Mutational analysis of an antibody Fv designed against Immunity protein 53

The target was the bacterial Immunity protein 53, represented by the sequence: MWIPISLKKLENLILSGELELEDELLNFWNLIKIEPRKWQEEEYGDEGGGFWVVAIFGNEVIYYNDIEDGFNISEYKTYGQIREYHCSQSELNWTVIGLYERIKIKN

The starting Fv, numbered sequentially along each chain, was: VH: QVQLVQSGAEVKKPGASVKVSCKAFGYTFTDYFMHWVRQAPGQGLEWVGWIKPKNGRTRYAQKFQGRVTMTRDTSISTAYMELSRLRSDDTAVYYCARWERGGFDPFDSWGQGTMVTVSS VL: DIQMTQSPSSVSASVGDRVTIACQASQYIYFSLNWYQQRPGKAPQLLIYAASKLQSGVPSRFSGSGSGTDFTLTINSLQPEDFATYYCQQPNSYPLTFGGGTKLEIK

The two are predicted to dock like this:
Amino acid sequence: MWIPISLKKLENLILSGELELEDELLNFWNLIKIEPRKWQEEEYGDEGGGFWVVAIFGNEVIYYNDIEDGFNISEYKTYGQIREYHCSQSELNWTVIGLYERIKIKN
Amino acid sequence: QVQLVQSGAEVKKPGASVKVSCKAFGYTFTDYFMHWVRQAPGQGLEWVGWIKPKNGRTRYAQKFQGRVTMTRDTSISTAYMELSRLRSDDTAVYYCARWERGGFDPFDSWGQGTMVTVSS
Amino acid sequence: DIQMTQSPSSVSASVGDRVTIACQASQYIYFSLNWYQQRPGKAPQLLIYAASKLQSGVPSRFSGSGSGTDFTLTINSLQPEDFATYYCQQPNSYPLTFGGGTKLEIK
């Protein structure tokens, strides 16, 4: 069993990532961010009460993987259920940039 | 300065087991995950799994689940990989590699490799 | 599993040439892409992490680019010591996977 990150520590990690965002990336982040909310993740996350989701865009979410200590992206079909366990230790700003670039490529 | 030193070459028969060691120098052994990656002669690289030295937790590629056991001895900064029920297609060089967990998670240091040959 | 496809499988070039090696992931991996150099008879060595960041001690003639699924390693002004096999690798999802390799031969 792993120990979940505190909301205060998570909010500090979010702030750190936000400070690295400017212009259209910051605007994008402000559009997609949510108040952090625990979502279920069946493979490992539920052992610690789920993972914190910090942003939603379309059928994708940005979540913090407390096991791996990094922000990751997952598609979802059901609100509240993370479908994809990823193990990256990315900081939030890099995760936001990655999602933004994906959207640019689709359009 | 960071150095990973592996045990010597092994020749085994099918059905046997092999245990390869990897001794770490120049850093705090318990601060980094240790991976094992293998390379069959003339082939590419294949991830076997990792061990977290601090607590002994492991994760194995599904292909090796049930045949591989990774352990460590923190008092001598040494990681071990044991592969059982050896087959001829397990013939490979086995590398240990340190996983830098501070961003995008590269293998930033590698051992020299241990050749394991499985032949009848 | 995320498959990593490299192209070409081999390339011959002269000292001073510019060489480009491609790597494609079967799933979107954002910036989670590492490059390794393996000289004959030696262990792999890290060249580039996070798609574009040079490891300490790596000559500036090496560069990486790309995000998402398509990545490129570029060697500007090829040197004799660059004769090696190059592997891309994703650390985004288990199992961790490598590309099939690109063998660079110096004419």

All structures and mutational effects described here came from computation, and none was measured experimentally.

The first variant, light Y94A, scored below the starting sequence. In CDR-L3, the tyrosine had hydrogen-bonded to target E68 and rested against target C87. Alanine offers neither a hydroxyl nor a ring, which may explain the decline, although the variant could not be placed reliably on the target and its contacts remained unknown.

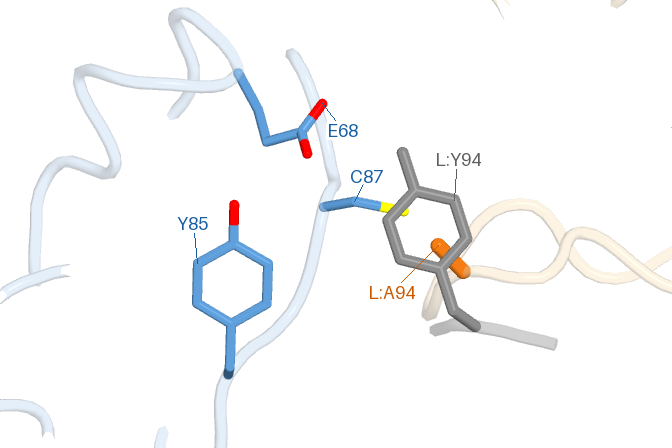
Light Y94A with target E68, Y85 and C87, showing the old side chain in gray, the new one in orange and target residues in blue. Dashes in these pictures mark polar contacts in a single prediction; the text goes by what most predictions agree on, which may be fewer bonds.

Heavy G102M, light Y28T and light L96K were together predicted to be neutral. The CDR-H3 methionine reached target W94, the CDR-L1 threonine gave up the tyrosine's packing against target R102, and light position 96 still only grazed target C87. As the Fv shifted, heavy F33 gained packing while heavy F104 and light Y30 lost some. Gains and losses apparently cancelled, and the parent sequence was kept.

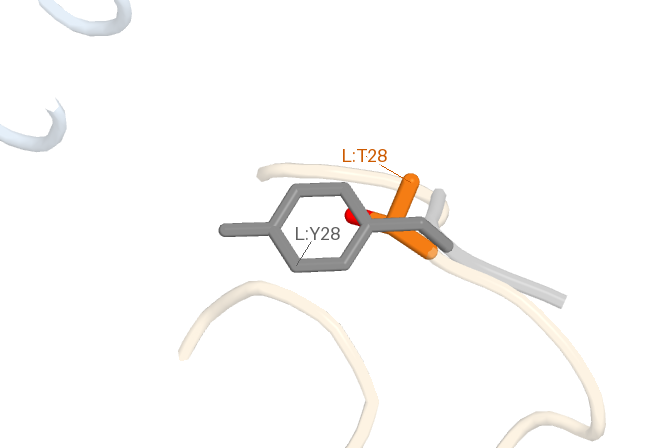
Light Y28T, with the previous Fv superimposed on the new pose and no target residue near enough to draw.

Heavy G103N scored level with the parent sequence and was not retained. This CDR-H3 residue exchanged marginal contact with target S88, Q89 and S90 for equally marginal contact with target W94, and its amide found no steady hydrogen-bond partner there.

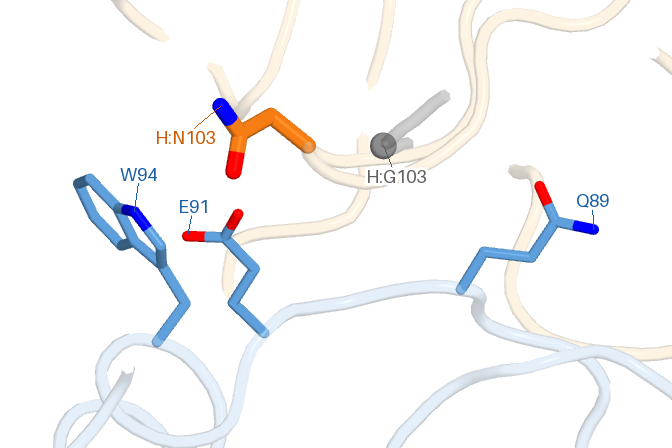
Heavy G103N with target Q89, E91 and W94.

Heavy D105S, also in CDR-H3, came out ahead in the prediction and entered the parent sequence. Serine preserved the hydrogen bond to the backbone of target Q89, though not the packing. New hydrogen bonds joined the backbones of heavy G102 and target Q89, and linked light Y30 to target E60 and R102. The benefit may therefore have come from adjustments elsewhere in the interface.

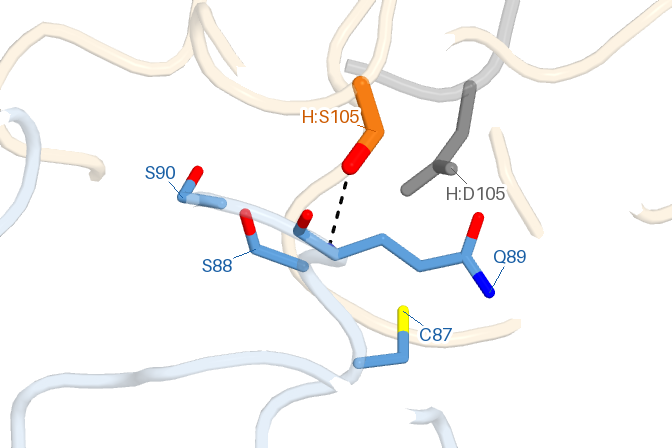
Heavy D105S with target C87, S88, Q89 and S90.

The combination of heavy K54E, heavy W99R and light P91V was expected to enhance affinity, and all three were carried forward. In CDR-H3, tryptophan had lain against target C87 and Q89. Arginine kept the latter contact while adding a salt bridge to target E68 and a hydrogen bond to the target C87 backbone, as suits a long side chain with a cationic tip. Heavy E54 made no stable contact and light V91 remained peripheral, but heavy R57 gained a salt bridge to target E47. The recent bonds from heavy G102 to target Q89 and light Y30 to target E60 disappeared. Better charge pairing was a plausible cause, although no mutation was tested alone.

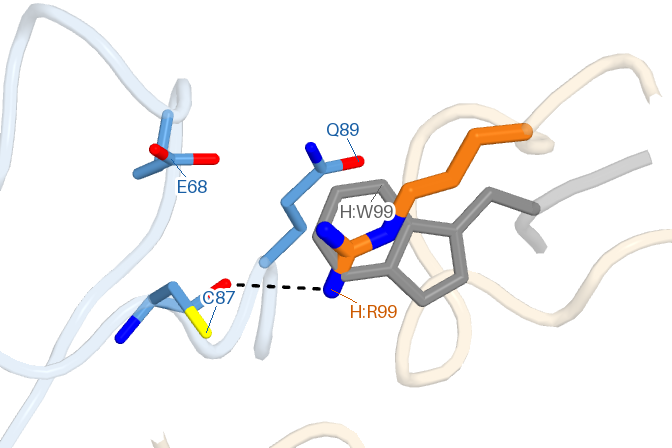
Heavy W99R with target E68, C87 and Q89.

Heavy E100P with light S32D scored far above the parent sequence and replaced it. Whereas the CDR-H3 glutamate had scarcely reached target Q89, the proline backbone hydrogen-bonded to it, perhaps because the ring restrained the loop. The CDR-L1 aspartate maintained serine's hydrogen bond to target S88 and added packing against it. Light S67, in the framework, bonded to target E101, and light N92 and S93 recovered bonds to target H86 seen in the starting complex. The pair seemed to consolidate a polar network along this target loop, but their contributions could not be separated.

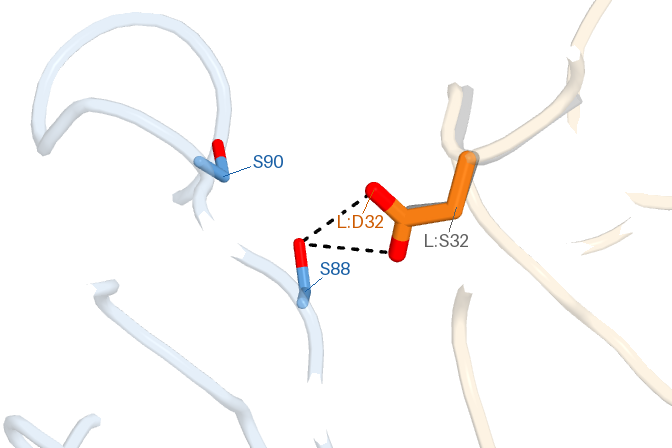
Light S32D with target S88 and S90.

Heavy R57H left the prediction essentially unchanged and was set aside. The CDR-H2 arginine had packed against target Y44 and paired with target E47, whereas histidine bonded to the backbone of target M1. Nearby, heavy R59 moved its salt bridge from target E43 to E68 and bonded to target Y85, suggesting that this region had alternative arrangements of similar value.

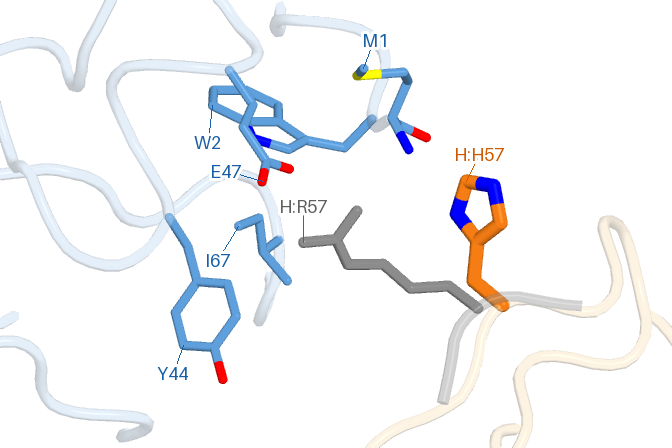
Heavy R57H with target M1, W2, Y44, E47 and I67.

Light Y30I was predicted to be deleterious and was rejected. Isoleucine in this CDR-L1 position still covered target I73 and G98, but lost both the packing and the hydrogen bond with target R102, presumably because it is shorter and lacks a hydroxyl. Light D32 gained a bond to target S90, while those from heavy P100 to target Q89 and light S67 to target E101 were lost.

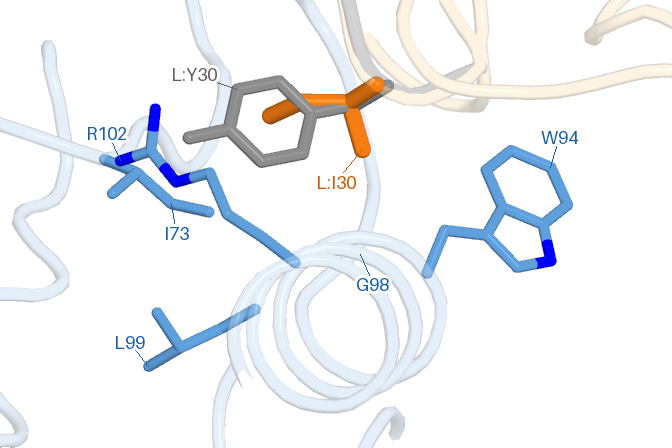
Light Y30I with target I73, W94, G98, L99 and R102.

A variant carrying heavy G102E, light N92E and light Y94L came out far behind in the prediction and was discarded. Light E92 retained bonds to target H86 and C87 and added a salt bridge to target R102, while heavy E102 only brushed target W94. Light L94 kept contact with target C87 but lost target E68 and Y85. The Fv also shifted, breaking the salt bridges of heavy R57 and R59. The result agreed with light Y94A in suggesting a preference for tyrosine, without isolating that mutation as the cause.

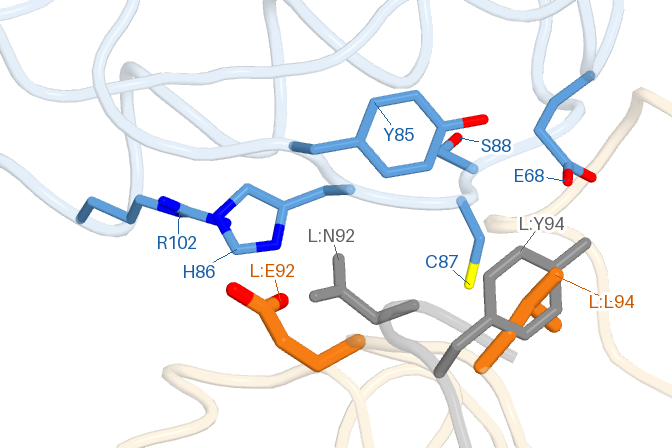
Light N92E and Y94L with target E68, Y85, H86, C87, S88 and R102.

The reversions light D32S and V91P, combined with light N92Q, were expected to reduce affinity greatly, so the parent sequence stood. Serine now made only slight contact with target S88, and light position 91 stayed peripheral. Glutamine preserved the backbone pairing with target C87 but lay against target H86 without hydrogen-bonding to it, possibly because the extra methylene misplaced its amide. Heavy P100, light S67 and light S93 also lost their hydrogen bonds, dismantling much of the polar network.

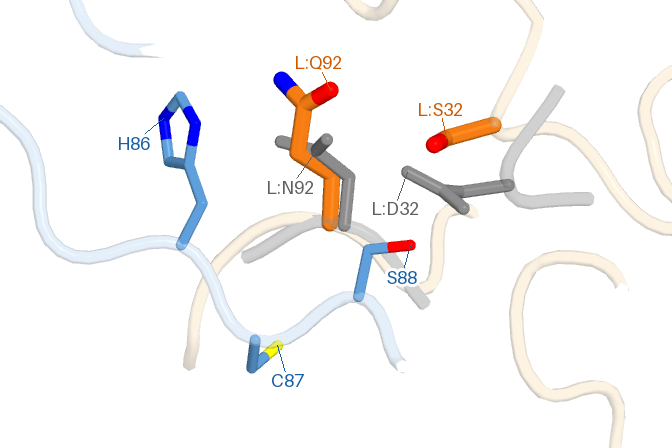
Light N92Q and D32S with target H86, C87 and S88.

Light Y30F, D32E and S52D together scored far below the parent sequence and were not kept. Phenylalanine reproduced the tyrosine's packing but could not hydrogen-bond to target R102. Glutamate held on to target S88 and also bonded to target S90, light D52 had no stable contact, and light S67 lost its bond to target E101. These modest changes did not fully explain so large a decline.

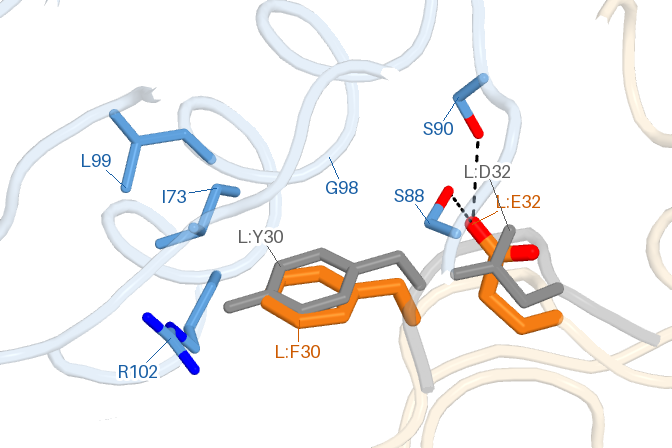
Light Y30F and D32E with target I73, S88, S90, G98, L99 and R102.

For heavy R57K, the predicted effect was neutral, and arginine was retained. Lysine made the same contact with target Y44 and the same salt bridge with target E47, consistent with both side chains offering an aliphatic stem and a positive charge.

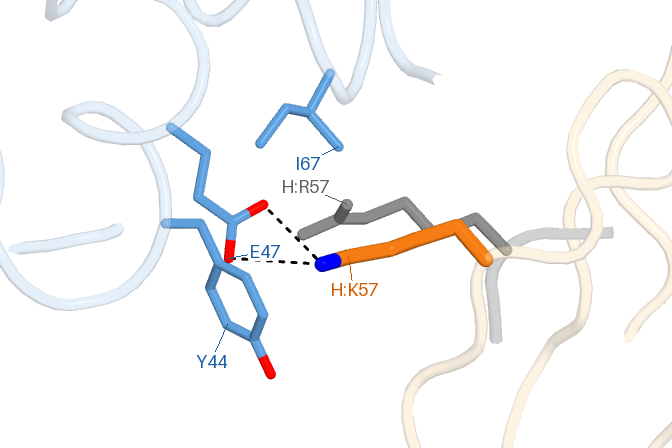
Heavy R57K with target Y44, E47 and I67.

Heavy F104R, light Y30S and light F31L were jointly predicted to be strongly deleterious and were dropped. The CDR-H3 arginine traded packing against target W94 for a salt bridge with target E91. Light S30 hardly reached target I73 and G98 and lost target R102, while light L31 retained target I97 but not W94. Removing three aromatic rings from around this target helix probably cost more than the new polar contacts returned.

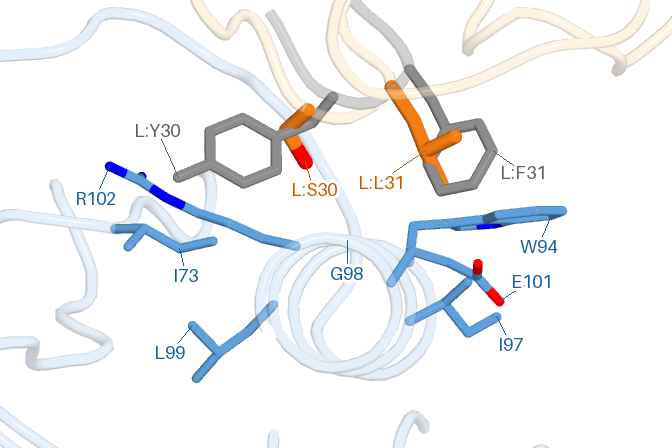
Light F31L and Y30S with target I73, W94, I97, G98, L99, E101 and R102.

Heavy S105V came out even with the parent sequence, which was kept. Valine lost serine's hydrogen bond to target Q89 and made no lasting contact of its own, but heavy R99 formed a bond to the same residue and may have compensated.

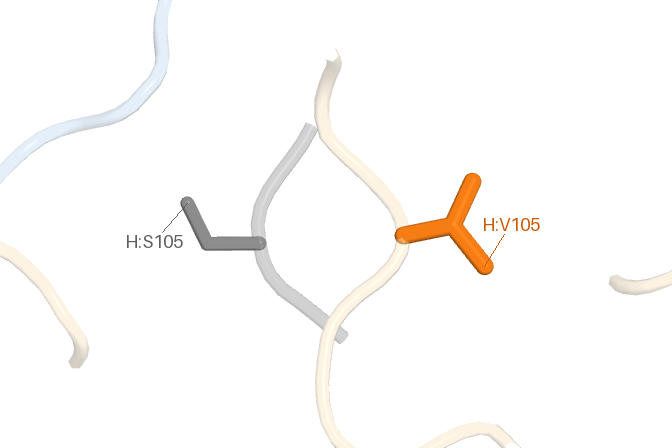
Heavy S105V, with the previous Fv superimposed on the new pose and no target residue near enough to draw.

Light F31I was expected to reduce affinity sharply and was not adopted. Phenylalanine had spanned target W94 and I97, whereas isoleucine contacted only the tryptophan. Hydrogen bonds from heavy G103 to target Q89 and light S67 to target E101 also vanished, as did packing of light D32 against target S88. Leucine and isoleucine had thus each covered only one of the two helix residues, suggesting that the breadth of the ring mattered beyond its hydrophobicity.

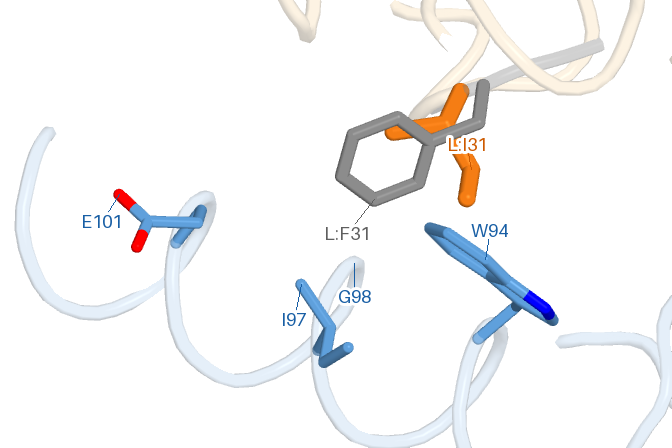
Light F31I with target W94, I97, G98 and E101.

The best design carried heavy K54E, W99R, E100P and D105S with light S32D and P91V. It scored far above the starting Fv, and its interface was predicted with confidence.

Its sequence was: VH: QVQLVQSGAEVKKPGASVKVSCKAFGYTFTDYFMHWVRQAPGQGLEWVGWIKPENGRTRYAQKFQGRVTMTRDTSISTAYMELSRLRSDDTAVYYCARRPRGGFSPFDSWGQGTMVTVSS VL: DIQMTQSPSSVSASVGDRVTIACQASQYIYFDLNWYQQRPGKAPQLLIYAASKLQSGVPSRFSGSGSGTDFTLTINSLQPEDFATYYCQQVNSYPLTFGGGTKLEIK

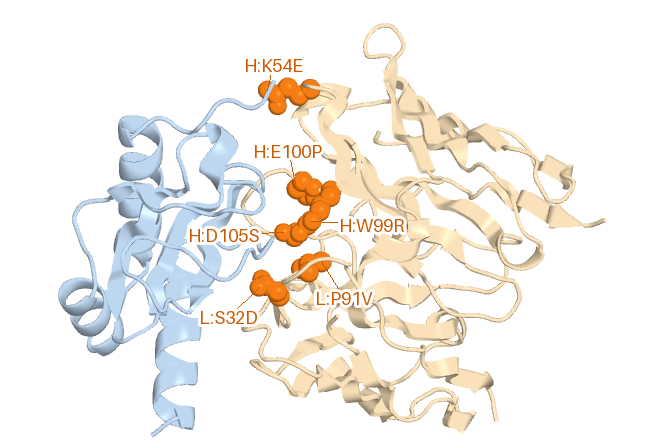
The final complex, with the target in pale blue, the Fv in pale orange and side chains that differ from the start as orange spheres.

Overall, the predictions favored aromatic side chains against the target helix running from W94 to I105. Light position 31 was best served by phenylalanine bridging target W94 and I97, and light position 30 by tyrosine covering target I73 and G98 while bonding to R102. Heavy F104 and light Y28 extended this surface, although neither was tested alone. At the neighboring loops, light position 94 favored tyrosine, which bonded to target E68 and packed against Y85 and C87.

Along the target loop from H86 to Q89, the predictions favored short polar side chains and backbone hydrogen bonds, supplied by light D32, N92 and S93 and heavy P100, G103 and S105. Basic residues at heavy 57, 59 and 101 complemented target E47, E43 and D69, respectively, though heavy 57 tolerated histidine as well as lysine, and heavy 103 and 105 also accepted substitution. The clearest changes to avoid were aliphatic replacements at light 30, 31 and 94. Longer side chains at light 32 and 92 were also suspect, but only on the evidence of combined mutations, and new salt bridges did not rescue variants that had lost key aromatic contacts.